Substitutions in a nanobody against a DUF305 protein

The starting design is a nanobody of 114 residues, modelled against a mostly helical surface of a DUF305 domain-containing protein from Cylindrospermum sp. FACHB-282.

Target sequence: MHSGMMGMNVNIDSLKNAADFDKDFIRQMVPHHQSAVMMAQTVLKNATHPQIRHLAQAIIKSQTAEIQQMQQWYQTWS

Starting nanobody: QVQLVESGGGLVQAGGSLRLSCAASGSISNFLQMGWYRQAPGKQRELVAAIYGAGLINYADSVKGRFTLSRDNAKNTVYLQMNSLKPEDTAVYYCNVLAGLNYWGQGTQVTVSS

Predicted starting complex, target first:
């Protein structure tokens, strides 16, 4: 079993009721993105088709960049 | 490129406390996230707590109010203070960091007896 396959679930009801919708979105989406990066890393280790490996590399790059961006926005909005 | 050294696990009675530490070293020092996951026998690894660069901290619902995550940026070290421990907290606890990729420690056993 590969480590890092578990992540946080998005809670739509919590998001709908948040006092600060955009900050709550980031609170939920950042860990969700990190879980996707974890899955993509496992894919890189195990996939046999280059198309899947290329997709996993793209996921790692784009979602890591989005984590950094969302953190910057979150910090700015405080 | 990243080495993670965990410490602080052990055996404790229910209601007790433990403090886990994870020191990160190696050629990478800019971490977007540091945190802890845990895996109990027969279960999937699950998030316990994570701290991100902007001070955003996420806790699993099952540990909120009992566990506190903190970070010492000068030492690239993250700490998990675990209070009011319960038998269901028994697991191997893994340090995790995100620095372009996710990196994992070897795990430290926490056992909480009734």
């Amino acid at each position: 079993m590969h480590s890092g396959m578990m992540g946080m679930n998005v809670n739509i009801d919590s998001l709908k009721n948040a006092a600060d919708f955009d900050k709550d979105f980031i609170r939920q989406m950042v860990p969700h993105h990190q879980s996707a990066v974890m899955m993509a890393q496992t894919v890189l280790k195990n996939a046999t088709h280059p198309q899947i490996r290329h997709l996993a590399q793209a996921i790692i790059k784009s979602q890591t960049a989005e984590i950094q961006q969302m953190q910057q926005w979150y910090q700015t909005w405080s | 490129q990243v080495q993670l050294v965990e410490s602080g696990g052990g055996l404790v009675q229910a209601g007790g406390s433990l403090r886990l530490s994870c020191a990160a070293s190696g050629s990478i020092s800019n971490f977007l996230q540091m945190g802890w996951y845990r895996q109990a026998p027969g279960k999937q690894r699950e998030l316990v707590a994570a701290i991100y660069g902007a001070g955003l901290i996420n806790y699993a619902d099952s540990v909120k109010g009992r566990f506190t995550l903190s970070r010492d940026n000068a030492k690239n070290t993250v700490y998990l203070q675990m209070n009011s421990l319960k038998p269901e907290d028994t697991a191997v606890y893994y340090c995790n960091v995100l620095a372009g990729l996710n990196y994992w420690g070897q795990g430290t056993q926490v056992t909480v007896s009734s």

Residues are numbered sequentially along each chain, not by an antibody scheme. All structures and effects on binding here are computed estimates, and none has been measured.

The binder uses all three of its CDR loops. CDR1 meets target Gln34, Gln68 and Gln71, while CDR2 covers target Arg27, Val30, Gln71 and Tyr74. CDR3 reaches target Gln34, Gln41, Ile60 and Thr64, and the binder's framework residues Tyr37 and Trp104 rest on target Met38. Each round alters the best design so far, called the reference, and is compared with it. Substitutions are always in the binder.

Once p.Gly53Thr is adopted in round 1, the binder is predicted to hold the target about as before. This CDR2 position keeps its backbone hydrogen bond to target Gln71, and threonine adds a side-chain bond to Gln71 and a backbone bond to target Gln75. Such bonds may do little more than replace bonds to water. The starting design remains the reference.

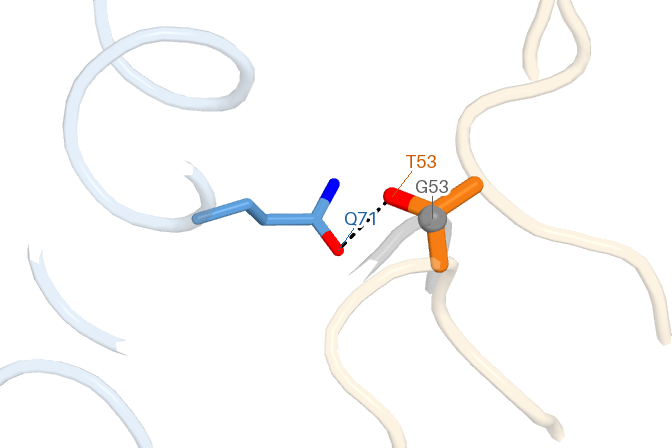
The site of p.Gly53Thr beside target Gln71, with the old side chain gray, the new one orange and target residues blue. Each close-up shows one of several predicted models, with close polar atoms joined by dashes; the discussion ignores those that don't recur across predictions.

Swapping in p.Tyr59Pro in round 2 is expected to leave a far weaker binder. Tyr59, in CDR2, has no stable contact with the target, yet the variant cannot be placed reliably. Proline restricts the backbone and lacks an amide hydrogen, so it may distort the strand supporting the loop. It is not kept.

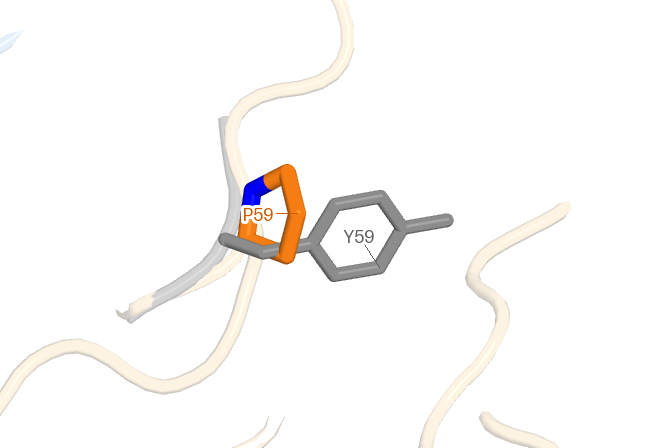
The site of p.Tyr59Pro, overlaid on the reference pose, with no target residue near enough to draw.

With p.Ala54Ser applied in round 3, predicted binding is greatly reduced. Ala54 in CDR2 lies against target Gln71 and bonds to it through the backbone, whereas the serine variant has no dependable pose. A hydroxyl may be costly to bury in a spot that suits a methyl group. Alanine stays.

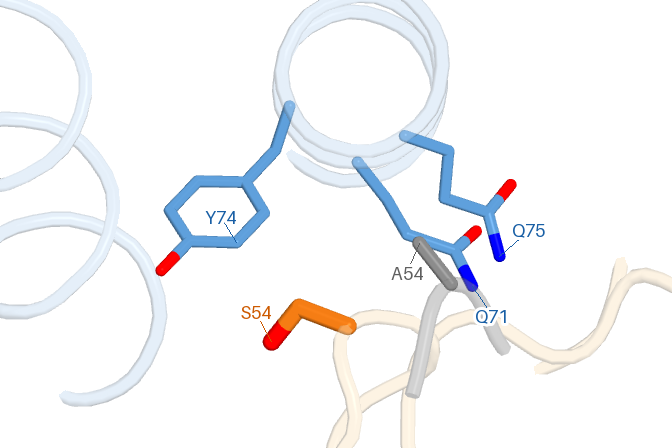
Target Gln71, Tyr74 and Gln75 around p.Ala54Ser.

Taken together in round 4, p.Tyr52Asn, p.Leu56Phe and p.Leu98Phe appear strongly to disfavor predicted binding. In CDR2, Tyr52 touches target Val30 and Gln71 and bonds to Gln34, while Leu56 covers target Arg27, Val30 and Tyr74. Leu98 in CDR3 rests on target Gln34. One ring is removed and two are added, and the modelled arrangement becomes uncertain. The set is dropped, with no single cause identifiable.

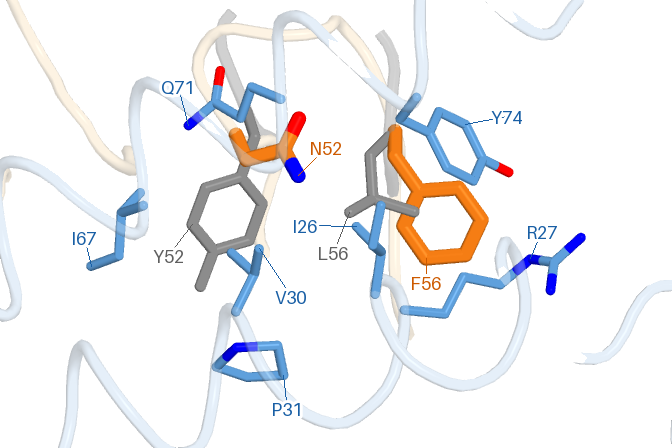
The substitutions p.Leu56Phe and p.Tyr52Asn, overlaid on the reference pose near target Arg27, Val30, Gln71 and Tyr74.

The round 5 variant, with p.Asn96Tyr, p.Leu98Ile and p.Leu101Pro, is predicted to bind far more weakly than the reference. These CDR3 residues originally supply a hydrogen bond to target Gln34 (Asn96), packing on Gln34 (Leu98), and packing on target Gln41 and Ile60 (Leu101). Added bulk, altered branching or a stiffer backbone could each explain why no clear pose survives. The reference stands.

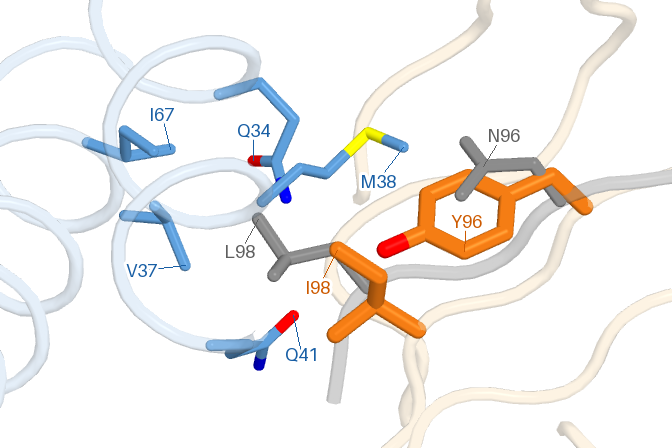
Target Gln34, Val37, Met38, Gln41 and Ile67 around p.Leu98Ile and p.Asn96Tyr.

Once p.Gly53Thr and p.Leu56Ile are adopted in round 6, the modelled binder holds the target more tightly. Thr53 repeats its bonds from round 1, and Ile56 keeps target Arg27 and Tyr74 but lets go of Val30. Elsewhere, binder Leu32 gains contact with target Ile67, binder Tyr52 with target Pro31, and binder Ala54 with target Tyr74. Since threonine alone was neutral, isoleucine or the pairing probably lets the loops settle more snugly. This becomes the reference.

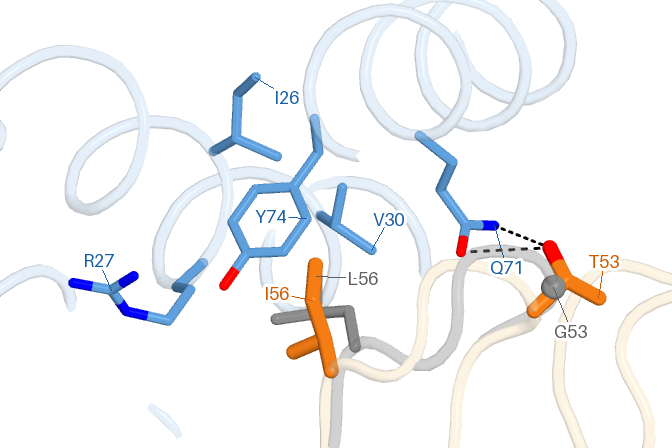
The substitutions p.Leu56Ile and p.Gly53Thr beside target Arg27, Val30, Gln71 and Tyr74.

Swapping in p.Gln33Leu and p.Tyr52Val in round 7 gives a much weaker binder in the prediction. Gln33 in CDR1 and Tyr52 both hydrogen bond to target Gln34, and the tyrosine also spans target Val30, Pro31 and Gln71. Neither new side chain can form such a bond, and valine has much less reach, which may be why the pose becomes unreliable. Both are discarded.

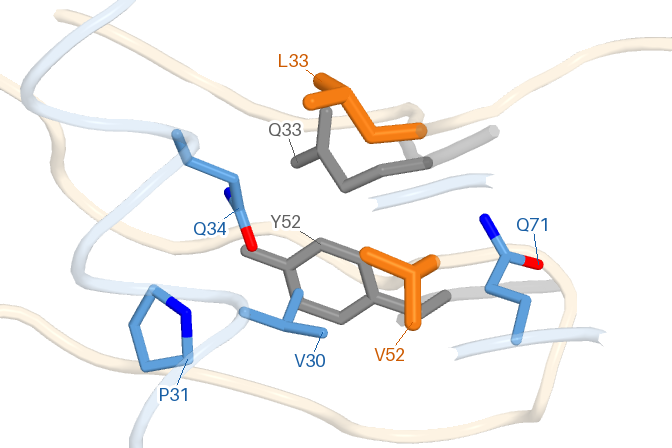
Target Val30, Pro31, Gln34 and Gln71 around p.Tyr52Val and p.Gln33Leu.

With p.Leu98Val, p.Gly100Leu and p.Asn102Pro applied in round 8, computed binding falls sharply. In the reference's CDR3, Leu98 touches target Gln34 and Ile67, and the Gly100 backbone bonds to target Thr64. Asn102 bonds to target Gln34 and Gln41 and lies on Met38. The variant has no settled position, perhaps because it trades polar groups and flexibility for a more constrained loop. It is set aside.

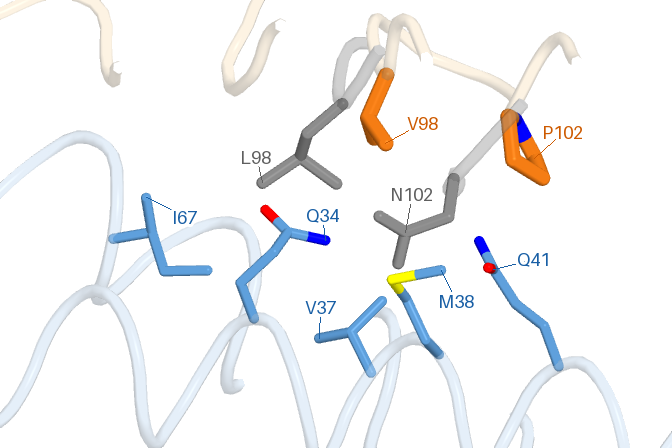
The substitutions p.Asn102Pro and p.Leu98Val near target Gln34, Met38, Gln41 and Ile67.

As a group, p.Leu32Asp, p.Leu98Ala and p.Leu101Gly in round 9 appear very unfavorable for predicted binding. Leu32 in CDR1 covers target Ile67 and Gln68, and the other two leucines also reach target isoleucines. Replacing them with charged or minimal residues plausibly strips away nonpolar packing, and no trustworthy pose remains. The leucines stay.

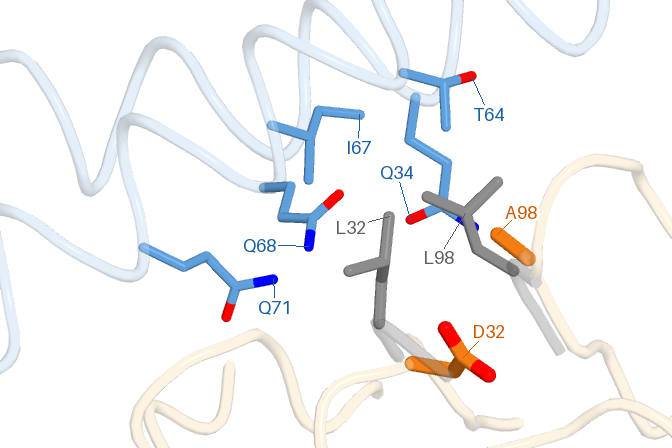
The substitutions p.Leu32Asp and p.Leu98Ala, overlaid on the reference pose near target Gln34, Ile67, Gln68 and Gln71.

The round 10 variant, with p.Ile56Leu, p.Leu98Tyr and p.Asn102Lys, is expected to bind much more weakly than the reference. Its placement is uncertain. Leucine at 56 was already compatible with Thr53 in round 1, so suspicion falls on CDR3, where tyrosine may crowd target Gln34 and Ile67 and lysine may fail to reproduce the bonds of Asn102. Nothing is carried forward.

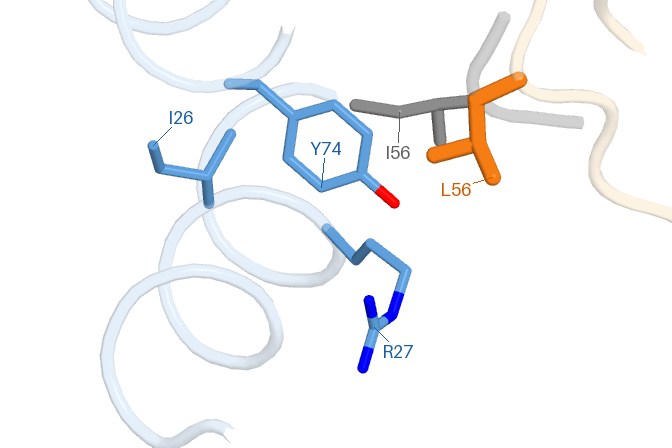
The substitution p.Ile56Leu, overlaid on the reference pose beside target Ile26, Arg27 and Tyr74.

Once p.Gln33Met, p.Thr53Gly and p.Ile56Trp are adopted in round 11, the binder is predicted to grip more tightly. Trp56 retains target Arg27 and Tyr74 and extends to Ile26, Val30 and Gln71. Met33 still lies on target Gln34 without the hydrogen bond, and Gly53 keeps only the backbone bond to target Gln71. Binder Tyr52 loses its bond to target Gln34 and its contact with Gln71. The broad indole ring may outweigh these losses by covering a largely nonpolar patch, though its contribution is not isolated. This is the new reference.

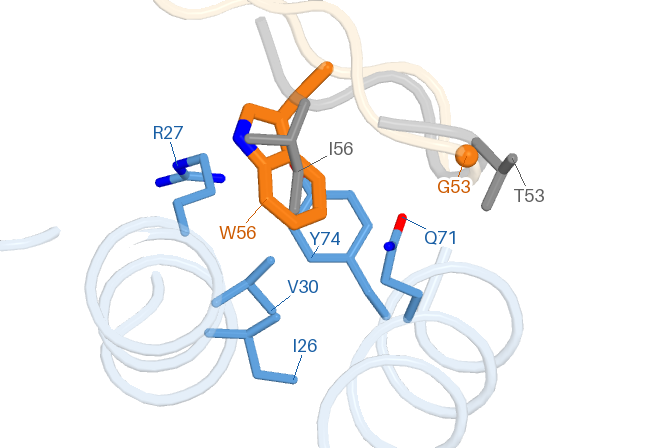
Target Ile26, Arg27, Val30, Gln71 and Tyr74 around p.Ile56Trp and p.Thr53Gly.

Swapping in p.Tyr52His and p.Leu101Gln in round 12 is predicted to leave a weaker binder. Where Tyr52 rested on target Val30 and Pro31, histidine only grazes Val30 and Gln71. Gln101 has no lasting contact in place of leucine's with target Gln41 and Ile60. Binder residues 98, 100 and 102 also lose contacts with target Gln34, Thr64 and Met38, respectively. The more polar side chains seem to loosen both loops, and neither is kept.

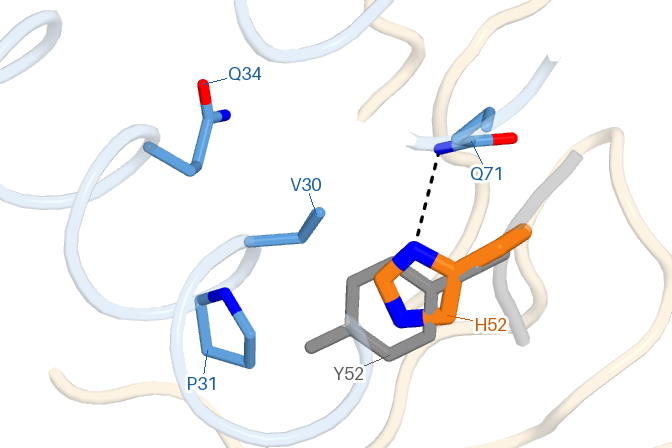
The substitution p.Tyr52His beside target Val30, Pro31, Gln34 and Gln71.

With p.Gly53Asp applied in round 13, modelled binding is greatly reduced. Gly53 bonds to target Gln71 through its backbone, but the aspartate variant finds no convincing pose. Threonine was accommodated earlier, so the charge is a likelier problem than the mere presence of a side chain. Glycine stays.

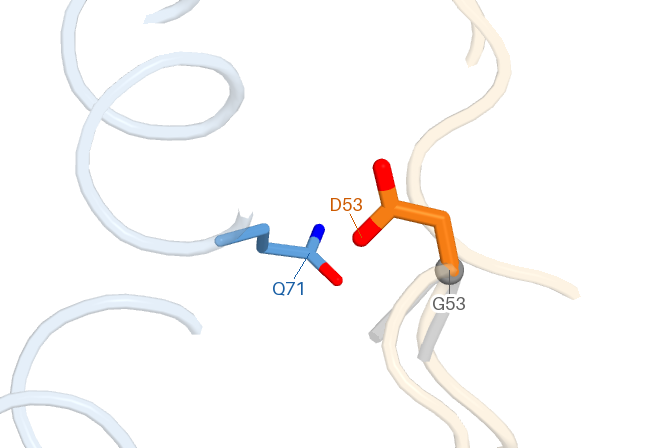
The substitution p.Gly53Asp, overlaid on the reference pose beside target Gln71.

Taken on its own in round 14, p.Leu32His appears strongly to disfavor binding in the model. Leu32 sits against target Ile67 and Gln68, with a backbone bond to Gln71, and with histidine the pose is no longer dependable. A flat, polar ring probably fits here less well than an aliphatic side chain. The reference is unchanged.

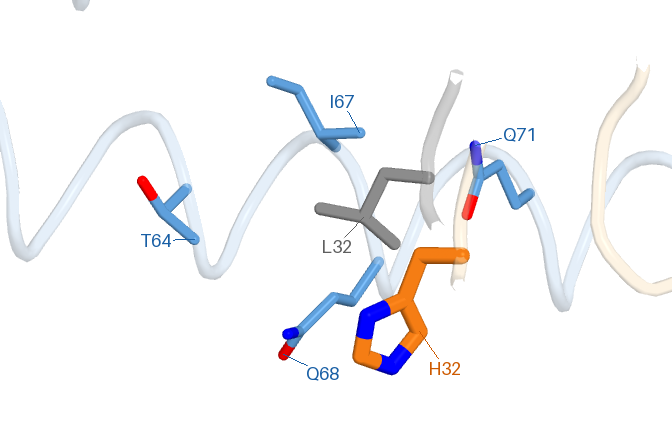
Target Thr64, Ile67, Gln68 and Gln71 around p.Leu32His.

The round 15 variant, with p.Gly53Ala, p.Leu101Phe and p.Asn102Leu, is predicted to bind on a par with the reference. Ala53 and Phe101 preserve their predecessors' contacts. Leu102 gives up side-chain bonds to target Gln34 and Gln41 but packs against Val37, Met38 and Gln41, keeping the backbone bond. Binder Tyr37 and Tyr52 gain bonds to target Gln34, and Tyr52 regains contact with Gln71. Meanwhile binder Asn96 and Leu98 release target Gln34, and Gly100 releases Thr64. Gains and losses apparently cancel, and the reference stands.

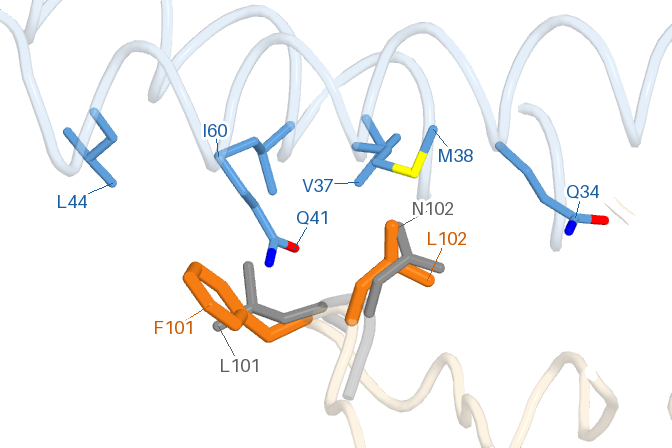
The substitutions p.Asn102Leu and p.Leu101Phe near target Val37, Met38, Gln41 and Ile60.

Once p.Ala54Val, p.Leu98Val and p.Gly100Tyr are introduced in round 16, the binder is expected to hold the target far more loosely. Ala54 now nestles against target Gln71, Tyr74 and Gln75, where valine may be too large. The CDR3 substitutions shorten the side chain facing target Ile67 and add bulk near Thr64. Any of these could account for the unresolved pose, and all are dropped.

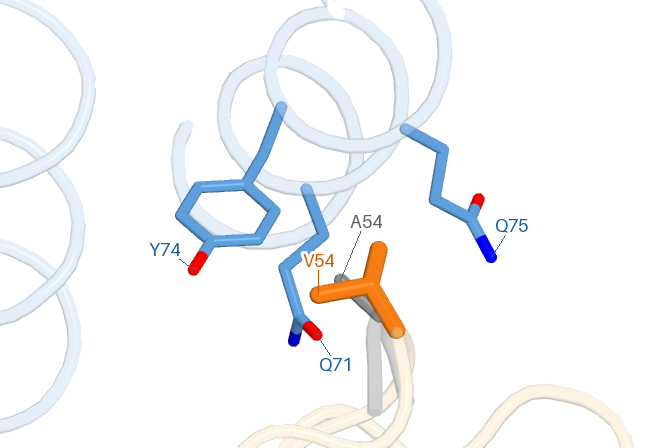
The substitution p.Ala54Val, overlaid on the reference pose beside target Gln71, Tyr74 and Gln75.

Swapping in p.Asn30Ser, p.Leu32Asp and p.Trp56Ser in round 17 leaves a much weaker predicted binder. Asn30 in CDR1 only brushes target Gln68, but Leu32 and Trp56 pack closely on the target. Making both small and polar likely removes much of the buried surface, and the variant cannot be positioned with confidence. It is not retained.

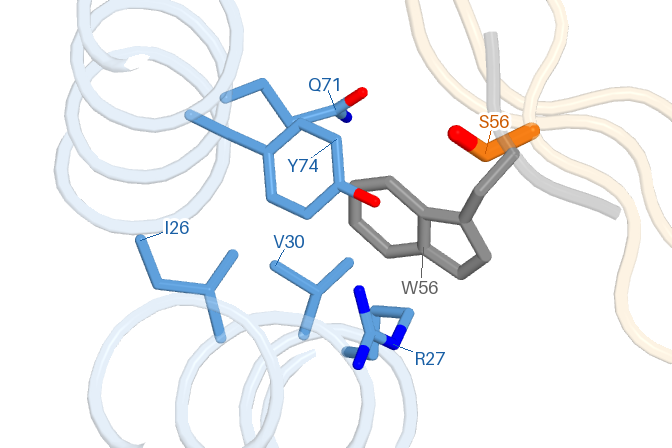
The substitution p.Trp56Ser, overlaid on the reference pose near target Ile26, Arg27, Val30, Gln71 and Tyr74.

With p.Gly100Asp applied in round 18, predicted binding is enhanced. The backbone bond to target Thr64 disappears, Asp100 only skims target Ile60 and Thr64, and binder Leu101 loses contact with Ile60. These contacts do not explain the gain, although a less flexible CDR3 is one possibility. The substitution is kept.

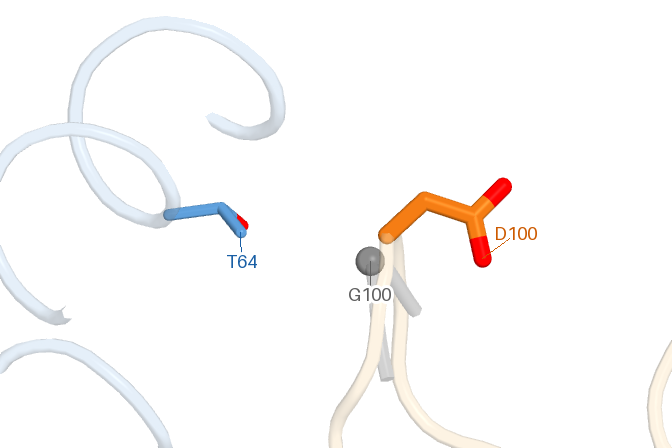
The substitution p.Gly100Asp beside target Thr64.

The round 18 design is the best overall. It carries p.Gln33Met, p.Leu56Trp and p.Gly100Asp relative to the start, and it is predicted to bind far better, with a confidently modelled interface.

Final nanobody: QVQLVESGGGLVQAGGSLRLSCAASGSISNFLMMGWYRQAPGKQRELVAAIYGAGWINYADSVKGRFTLSRDNAKNTVYLQMNSLKPEDTAVYYCNVLADLNYWGQGTQVTVSS

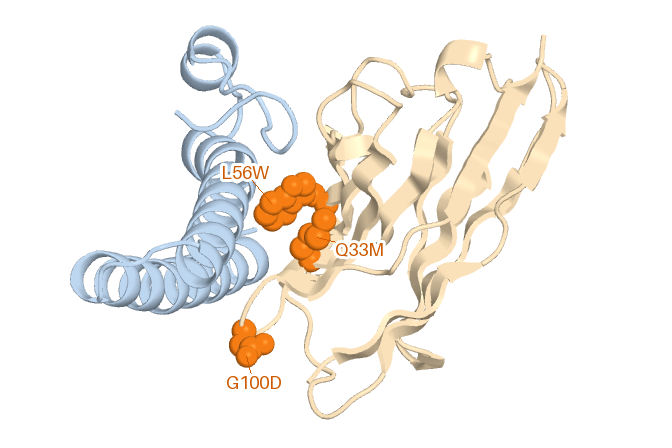
The final complex, with the target pale blue, the binder pale orange and side chains that differ from the start as orange spheres.

For this target, the predictions favor nonpolar packing supported by hydrogen bonds to its glutamines. In CDR2, they favor tryptophan at 56 over target Ile26, Arg27, Val30, Gln71 and Tyr74, tyrosine at 52 against target Val30, and alanine at 54. Position 53 accepts glycine, alanine or threonine, each preserving the backbone bond to target Gln71. In CDR1, Leu32 suits target Ile67 and Gln68, and Met33 can lie on target Gln34 without a hydrogen bond.

In CDR3, the favored design has Asn96 bonding to target Gln34, Leu98 against Gln34 and Ile67, and aspartate at 100. Position 101 seems to suit a sizeable hydrophobic residue beside target Gln41, and 102 can offer either asparagine's bonds or, in one combination, leucine's packing. Binder Tyr37 and Trp104 cover target Met38 but are never varied.

The clearest things to avoid are histidine at 32, aspartate at 53, serine at 54 and proline at 59, each sharply unfavorable alone in the predictions. Replacing Tyr52 or Leu98, or putting proline into CDR3, also fares poorly, though only ever alongside other substitutions.